# Fitting a nanobody to the end of a helix

How does a binder grip a surface that offers so little hydrophobic bulk? This site, on a bacterial 1,4-alpha-glucan branching enzyme, consists of a charged helix running into a pair of glycines, with polar strands and loops nearby. Much of what it exposes is backbone, so a nanobody has to reconcile close packing with the needs of polar groups that give up their water.

Target sequence: MRMSSAETTTDHKKIKEWVEARGGTPTKVKGTGDSDEEGILRIDFGEPEDSLEPISWDAFFSVFEESRLAFLHQDKTGDGSTSRFFKFVKRDGQG

Starting nanobody: EVQLVESGGGLVQAGGSLRLSCVASGISIRGKPFAWYRQPPGNERDWVATINGRRTFYADSVKGRFTVSRDNAKNTLYLQMNSLEPEDTATYYCWDVDNNIWGQGTLVTVSS

The predicted pose of the binder on its target:
């Protein structure tokens, strides 16, 4: 598999720009993050669903840092189309 | 076939305004995500603004000065640029986010 378009980053500005350039907004899954568990972060590239709660970028990145996440993203698919593929991964190589 | 054609670029003094147009053919722009990027001389392409449905998004460097919009009847995207600065000098491209299709670009030069 060619890896030329895939990157991992923890840079908040880079993540925000990647998402917003694609028309996305930060969300979390409703009912998560209300106890001592980290919330489940999502990105909404369209109209919000009932299962998703819109949050600010500040709240998004607070969870991102607390959970020690990194943002794996692909800019283009193998055929050159725009990709919205991303994945949250743990820092320090948990896999 | 989807094509995007930008126009409206030119030479303008600092503090001035320009409106760029991006006419789409081969696809309806209604409700779909489209973006403006710019490439300053000798630099990489930088994101400027995105419109997706009713939502608009702006790079920090242009917030409050630039406005992205669309006219569905004319199948045209606009970028209204106010309070232009020399640092805004670049070739401006519109981008069909879903199809990853770029226009040819239109040059904006802001003189001091």
């Amino acid at each position: 598999m060619r890896m030329s378009s895939a990157e991992t980053t923890t840079d908040h500005k880079k993540i925000k720009e990647w998402v917003e350039a694609r028309g996305g907004t930060p969300t979390k899954v409703k009912g998560t993050g209300d106890s001592d568990e980290e919330g489940i972060l999502r990105i909404d590239f369209g109209e919000p669903e009932d299962s998703l709660e819109p949050i600010s970028w500040d709240a998004f990145f607070s969870v991102f840092e607390e959970s020690r996440l990194a943002f794996l993203h692909q800019d283009k698919t193998g055929d050159g189309s725009t990709s919205r593929f991303f994945k949250f991964v743990k820092r320090d190589g948990q896999g | 076939e989807v094509q995007l054609v930008e126009s409206g670029g030119g030479l303008v003094q600092a503090g001035g305004s320009l409106r760029l147009s991006c006419v789409a053919s081969g696809i309806s722009i209604r409700g779909k995500p489209f973006a403006w990027y710019r490439q300053p001389p000798g630099n990489e392409r930088d994101w400027v603004a995105t419109i997706n449905g009713r939502r608009t998004f702006y790079a920090d460097s242009v917030k409050g000065r630039f406005t992205v919009s669309r006219d569905n009847a004319k199948n045209t995207l606009y970028l209204q640029m106010n309070s232009l600065e020399p640092e805004d000098t670049a070739t401006y491209y519109c981008w069909d986010v879903d199809n990853n299709i770029w226009g040819q670009g239109t040059l904006v030069t802001v003189s001091s």

Nothing here is measured in a lab: every structure and every outcome comes from computation. Residues are numbered sequentially along each chain, not by an antibody scheme.

At the start, the nanobody's framework W47 lies against target helix residues E17, E20 and A21. CDR2 covers the helix end and reaches target T25, D44 and F45, while CDR3 meets target R22 and the loop from G80 to R84. Each variant is made from the best design so far, called the baseline. Mutations are always in the nanobody.

1. The first variant combines T50R and R54P in CDR2. T50 packs against target A21 and hydrogen-bonds to its backbone, while R54 has no consistent partner. Predicted binding is sharply reduced, and the pair is dropped. The complex cannot be modelled with confidence. Arginine may be too long for the space beside the helix, or proline may distort the loop.

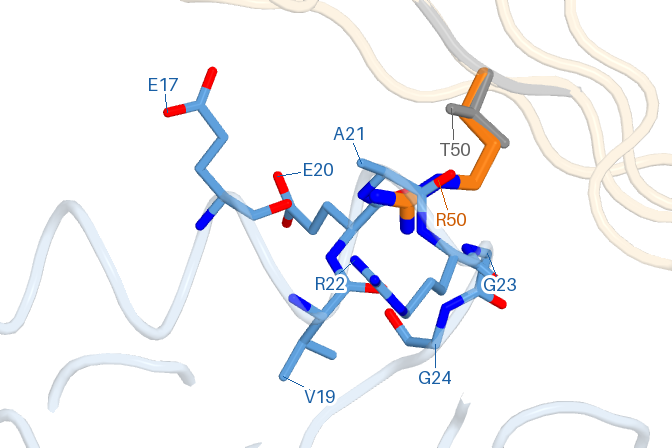
T50R overlaid on the baseline pose near target E20, A21 and R22, with the old side chain gray, the new one orange and target residues blue. Each close-up shows one of several predicted models, with close polar atoms joined by dashes; some don't hold up in repeat predictions, and the text doesn't count them.

2. Next come R55N in CDR2 and D98H in CDR3. R55 packs and hydrogen-bonds with target T25 and forms a salt bridge with D44; D98 forms one with target R84. The variant scores below the baseline. N55 only grazes target T25, and H98 only grazes target S81, T82 and R84. Losing the charge pairing is a likely cause, though the cost cannot be divided between the mutations.

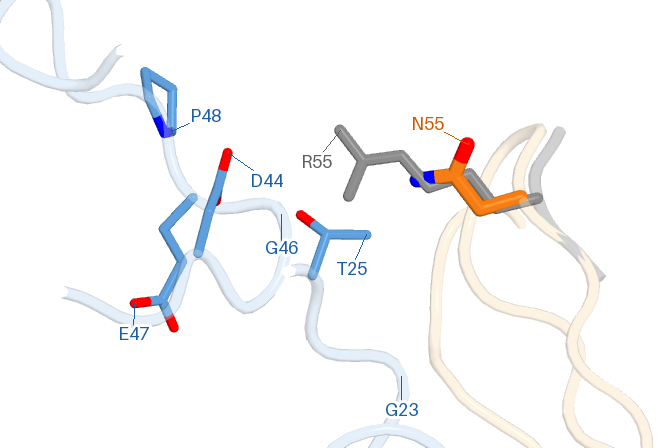
R55N beside target G23, T25 and D44.

3. F57L replaces a CDR2 ring that rests on target E20, G23, G24 and T25. This is a better predicted binder and becomes the baseline. Leucine keeps the packing except at target G24, and nanobody N100 stops packing on target T82. Meanwhile, nanobody T50 gains a hydrogen bond to the target's E20 backbone, R55 gains one to its G23 backbone, and framework D60 pairs with target K16. The smaller side chain may let CDR2 settle more snugly over the helix end.

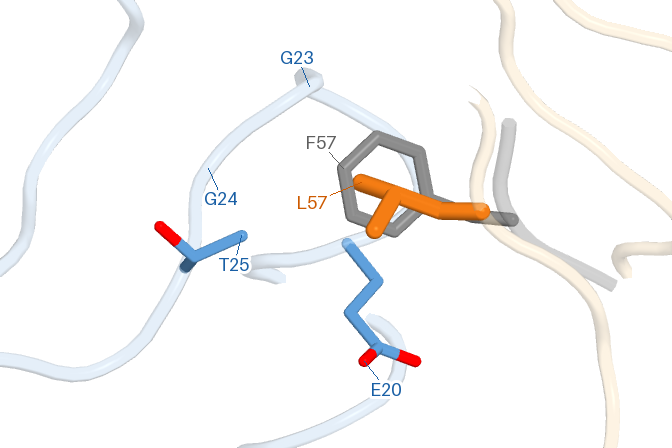
F57L with target E20, G23, G24 and T25.

4. V97I adds a carbon to a CDR3 residue that packs against target R22 and hydrogen-bonds through its own backbone to target T82. The variant scores far below the baseline. No reliable pose emerges, so the new contacts are unknown. So large a response to so small a change suggests a closely fitted position.

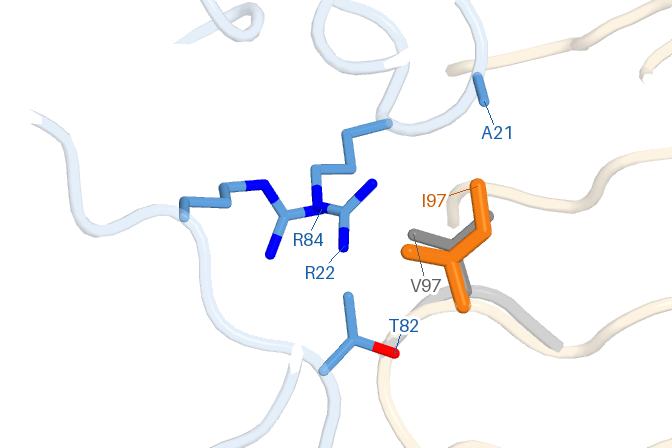
V97I placed on the baseline pose, among target A21, R22, T82 and R84.

5. R55L and V97L put leucine in both CDR2 and CDR3. Baseline R55 packs on target T25, bonds to the G23 and D44 backbones and pairs with D44's charge; V97 contacts target R22 and T82. The result is a much poorer predicted binder. The leucines still pack against target T25 and R22, but the polar links at both positions vanish, and nanobody T50 and N52 lose some of their hold on the helix end. Nonpolar contact seems a poor substitute for those links.

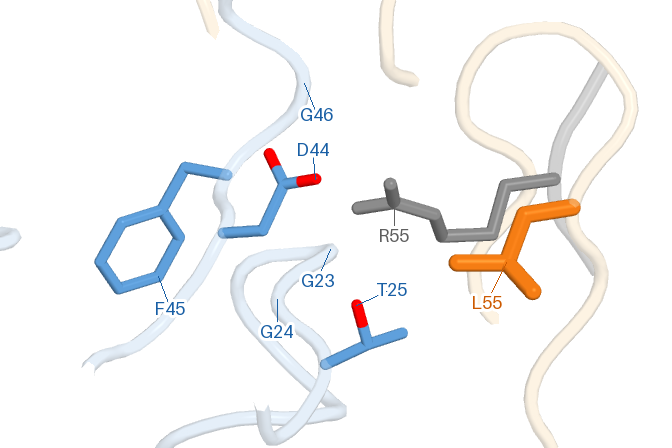
R55L near target G23, T25 and D44.

6. W95T shrinks a large CDR3 residue that lies against target A21 and T82. Predicted binding is reduced. Threonine makes no lasting contact with the target. The lost packing may contribute, although one substitution cannot separate that from the effect of threonine's own branched shape.

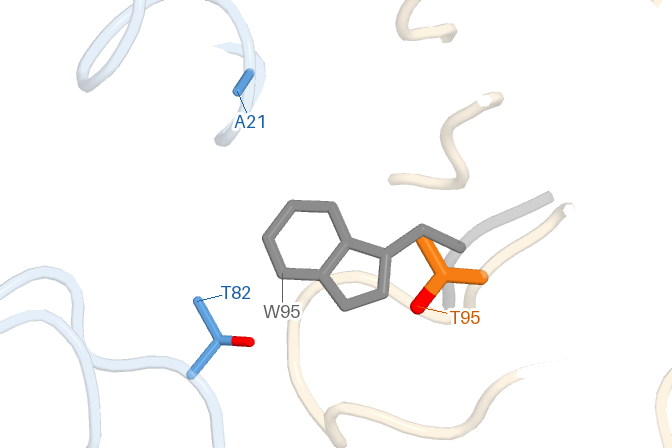
W95T with target A21 and T82.

7. This variant pairs P33E in CDR1 with T50Q. P33 just brushes target R84, while T50 packs on target A21 and bonds to the E20 and A21 backbones. It scores far below the baseline. With no trustworthy pose, there is no evidence that the glutamate finds target R84. Glutamine can donate hydrogen bonds but may be too long to make threonine's; losing the proline could also matter.

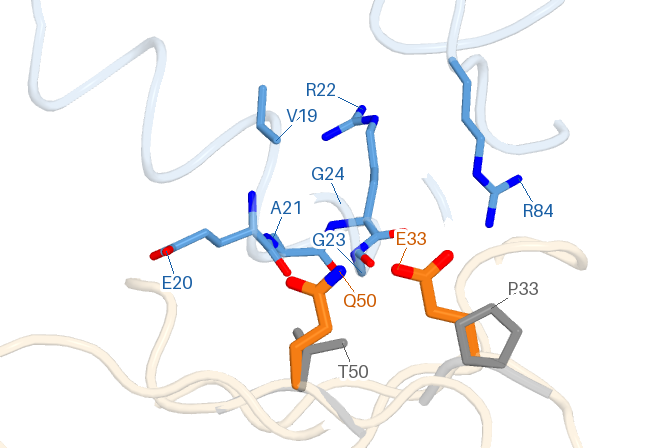
T50Q and P33E overlaid on the baseline pose, with target E20, A21, R22 and R84.

8. R55S, on its own, swaps the arginine that contacts target G23, T25 and D44 for a short, neutral side chain. Predicted binding is greatly reduced, and the placement of the nanobody becomes uncertain. Here the cost belongs to position 55 alone. Serine presumably lacks both the reach to those backbone groups and the charge to complement target D44.

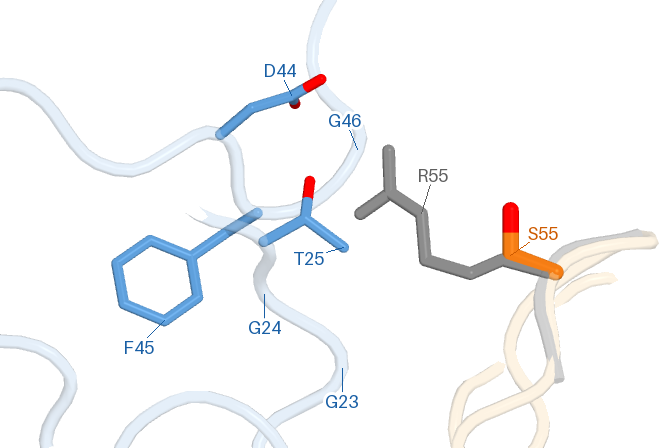
R55S placed on the baseline pose near target G23, T25 and D44.

9. N52F changes a CDR2 residue that packs on target G23 and hydrogen-bonds to the G23 and F45 backbones. The variant is a poorer predicted binder. Phenylalanine packs on target G23 and G46, but the hydrogen bonds are gone. Covering backbone polar groups without offering them a partner probably costs more than the ring gains.

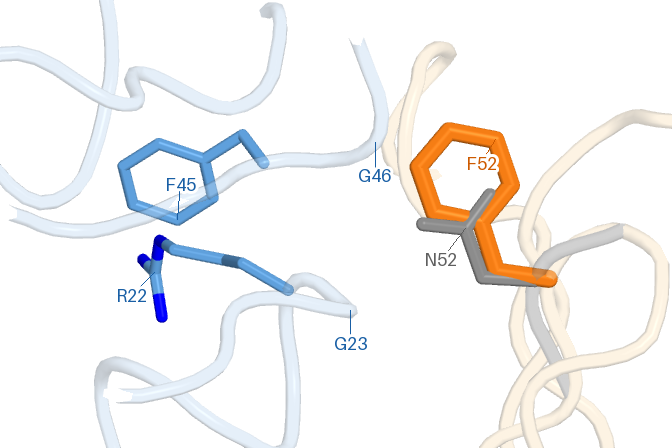
N52F beside target G23, F45 and G46.

10. T50Y keeps a hydroxyl at the position that bonds to the target's E20 and A21 backbones, but mounts it on a ring. The variant scores far below the baseline and yields no dependable pose. Threonine's hydroxyl sits close to its own main chain, so tyrosine would probably overshoot those partners and crowd the helix.

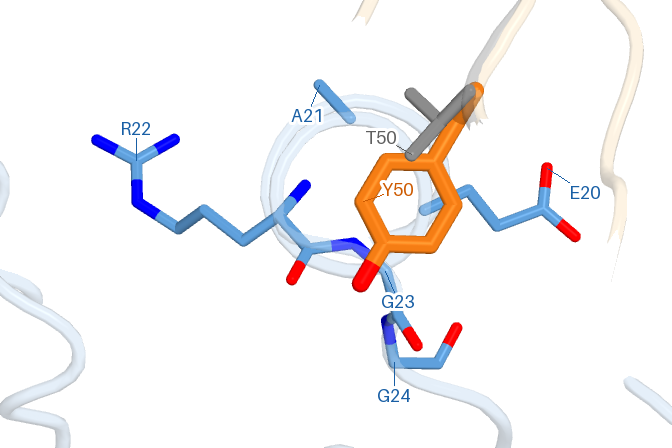
T50Y overlaid on the baseline pose, with target E20, A21 and G23.

11. T50S and N52T are both conservative swaps, at residues that bond to the target backbone at E20 and A21 and at G23 and F45, respectively. Predicted binding is heavily reduced. No convincing arrangement is found. Serine lacks a methyl group for packing on target A21, and threonine lacks asparagine's reach. Either could matter, which suggests that being small and polar is not enough here.

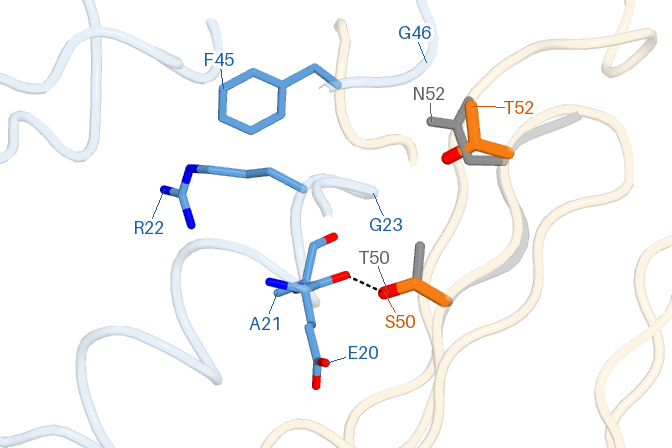
T50S and N52T with target E20, A21, G23 and F45.

12. R55K keeps the positive charge facing target D44, and L57V shortens the residue resting on target E20, G23 and T25. Together they make a much poorer predicted binder, whose pose is unresolved. Lysine may fail to reproduce arginine's spread of hydrogen bonds, or valine may fall short of the surface.

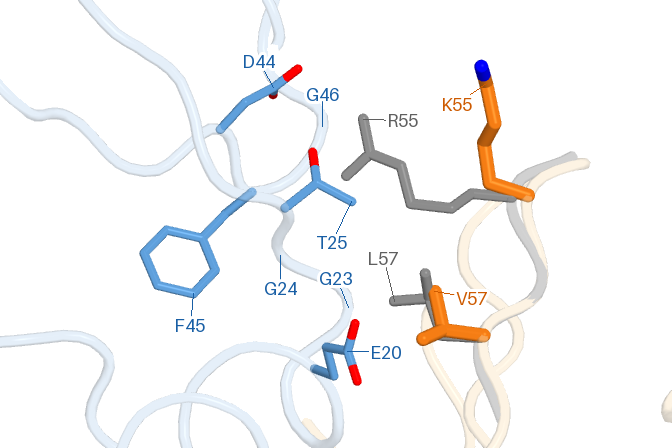
R55K and L57V placed on the baseline pose near target E20, G23, T25 and D44.

13. V97Q puts a longer, polar side chain where valine meets target R22 and T82. Predicted binding is strongly reduced. There is no reliable structure to inspect, but the result is consistent with a position that prefers a compact, nonpolar group.

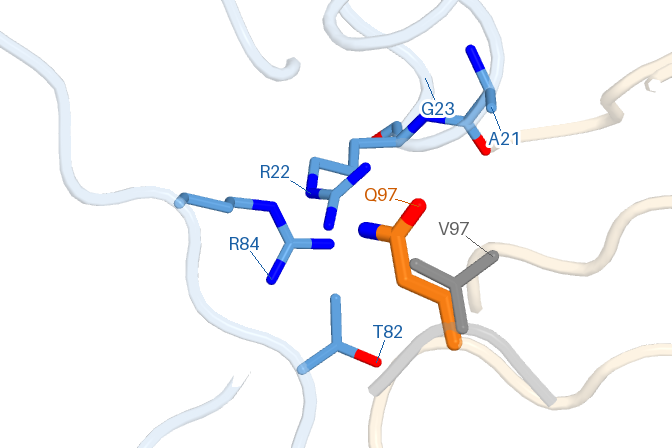
V97Q overlaid on the baseline pose beside target R22, T82 and R84.

14. R55Y and W95R alter both loops: R55 contacts target G23, T25 and D44, and W95 packs on target A21 and T82. The variant scores well below the baseline, a large drop, with no credible pose. Removing arginine 55 could be enough to explain this. A new positive charge near target R22 and R84 might add to the cost.

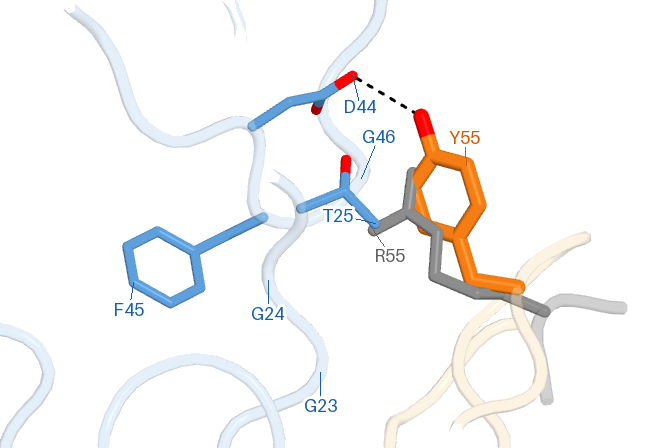
R55Y near target G23, T25 and D44.

15. L57Y comes with N100S in CDR3. L57 packs on target E20, G23 and T25; N100 packs on target S81 and bonds to the G80 backbone. This is a far poorer predicted binder. Tyrosine packs on target E20, G23 and G24 and hydrogen-bonds to G23 and T25. Nanobody R55 gains a bond to target T25 but loses its packing there and its bond to G23, while S100 only skims target K76, G80 and T82. The ring may compete with R55, though the loosened CDR3 could equally be responsible.

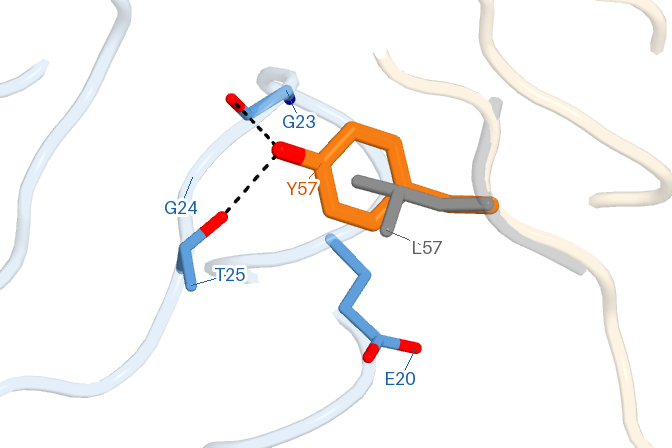
L57Y with target E20, G23, G24 and T25.

16. W95Y exchanges one aromatic residue for another against target A21 and T82. Predicted binding is reduced by a wide margin. Tyrosine packs on target T82 and bonds to its side chain and backbone, and nanobody R55 gains a bond to target T25. However, nanobody T50 loses its bond to target E20 and its packing on A21, and D60 parts from target K16. The new bonds may draw the nanobody away from its fit on the helix.

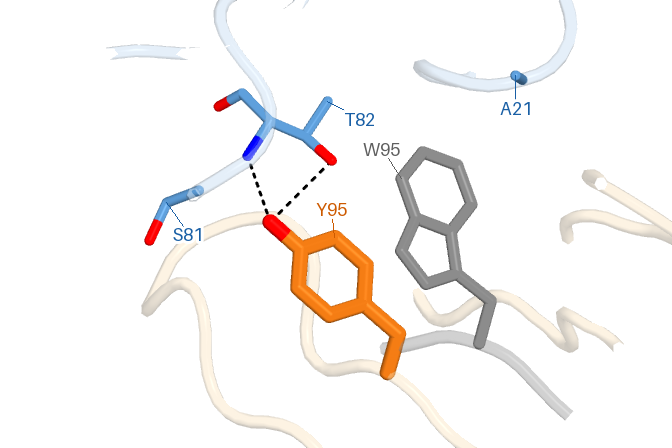
W95Y beside target A21, S81 and T82.

17. V97T preserves the branched shape next to target R22 and T82, replacing a methyl with a hydroxyl. The variant scores far below the baseline, and its binding mode is uncertain. Since size hardly changes, polarity is the likely problem: the hydroxyl may be shielded from water without finding a partner.

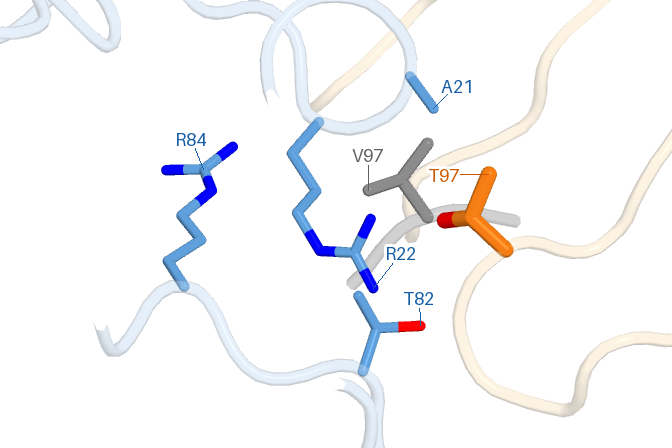
V97T placed on the baseline pose among target A21, R22, T82 and R84.

18. P33I and W95Q change the proline that brushes target R84 and the tryptophan that packs on target A21 and T82. Predicted binding is improved, and both mutations are kept. I33 lightly touches target R22 and R84, Q95 lightly touches target T82, and nanobody V97 no longer packs on target R22. These contacts do not explain the gain, and neither mutation is tested alone. Tryptophan is evidently dispensable in this combination.

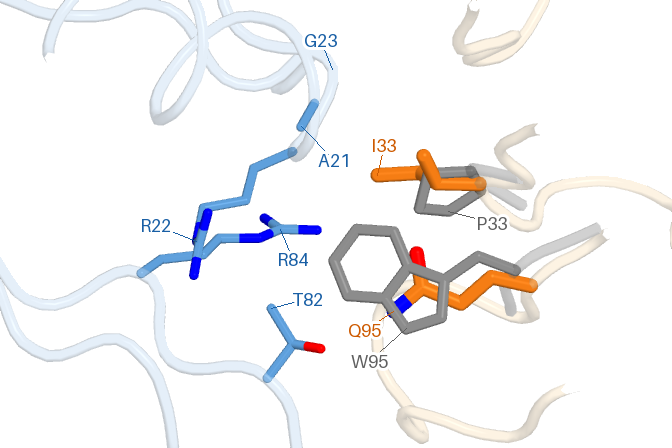
W95Q and P33I with target A21, R22, T82 and R84.

The best design overall is variant 18, carrying P33I, F57L and W95Q. It is a far better predicted binder than the starting nanobody, and its interface is modelled with confidence.

Final nanobody: EVQLVESGGGLVQAGGSLRLSCVASGISIRGKIFAWYRQPPGNERDWVATINGRRTLYADSVKGRFTVSRDNAKNTLYLQMNSLEPEDTATYYCQDVDNNIWGQGTLVTVSS

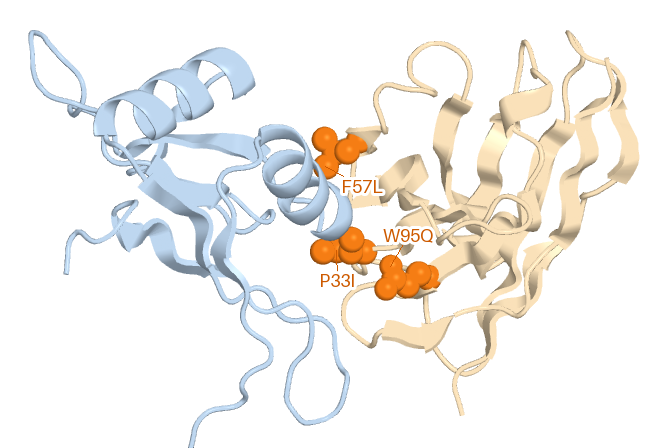
The final complex, with the target pale blue, the nanobody pale orange and side chains that differ from the start as orange spheres.

## What this target wants

The predictions favor precise pairing with the target's exposed backbone. In CDR2, that means short, hydroxyl-bearing T50 at target E20 and A21, the amide of N52 at target G23 and F45, and long, positive R55 at target G23, T25 and D44. Every variant that alters these residues scores lower, although many carry a second mutation. At position 57, a medium-sized nonpolar leucine is preferred to phenylalanine. Framework W47 and D60 contact the target helix but are never varied.

In CDR3, the predictions favor compact, nonpolar V97, whose backbone bonds to target T82; larger and more polar replacements both fare badly. Acidic D98 pairs with target R84, and the N100 amide bonds to target G80, though neither is tested alone. Glutamine at 95 is supported only together with isoleucine at 33.

The changes to avoid, on this computed evidence, are bulk at 50, an aromatic ring at 52, loss of arginine at 55, and threonine or tyrosine alone at 95. A new hydrogen bond appears to be a poor trade when it unsettles the existing fit around the helix end.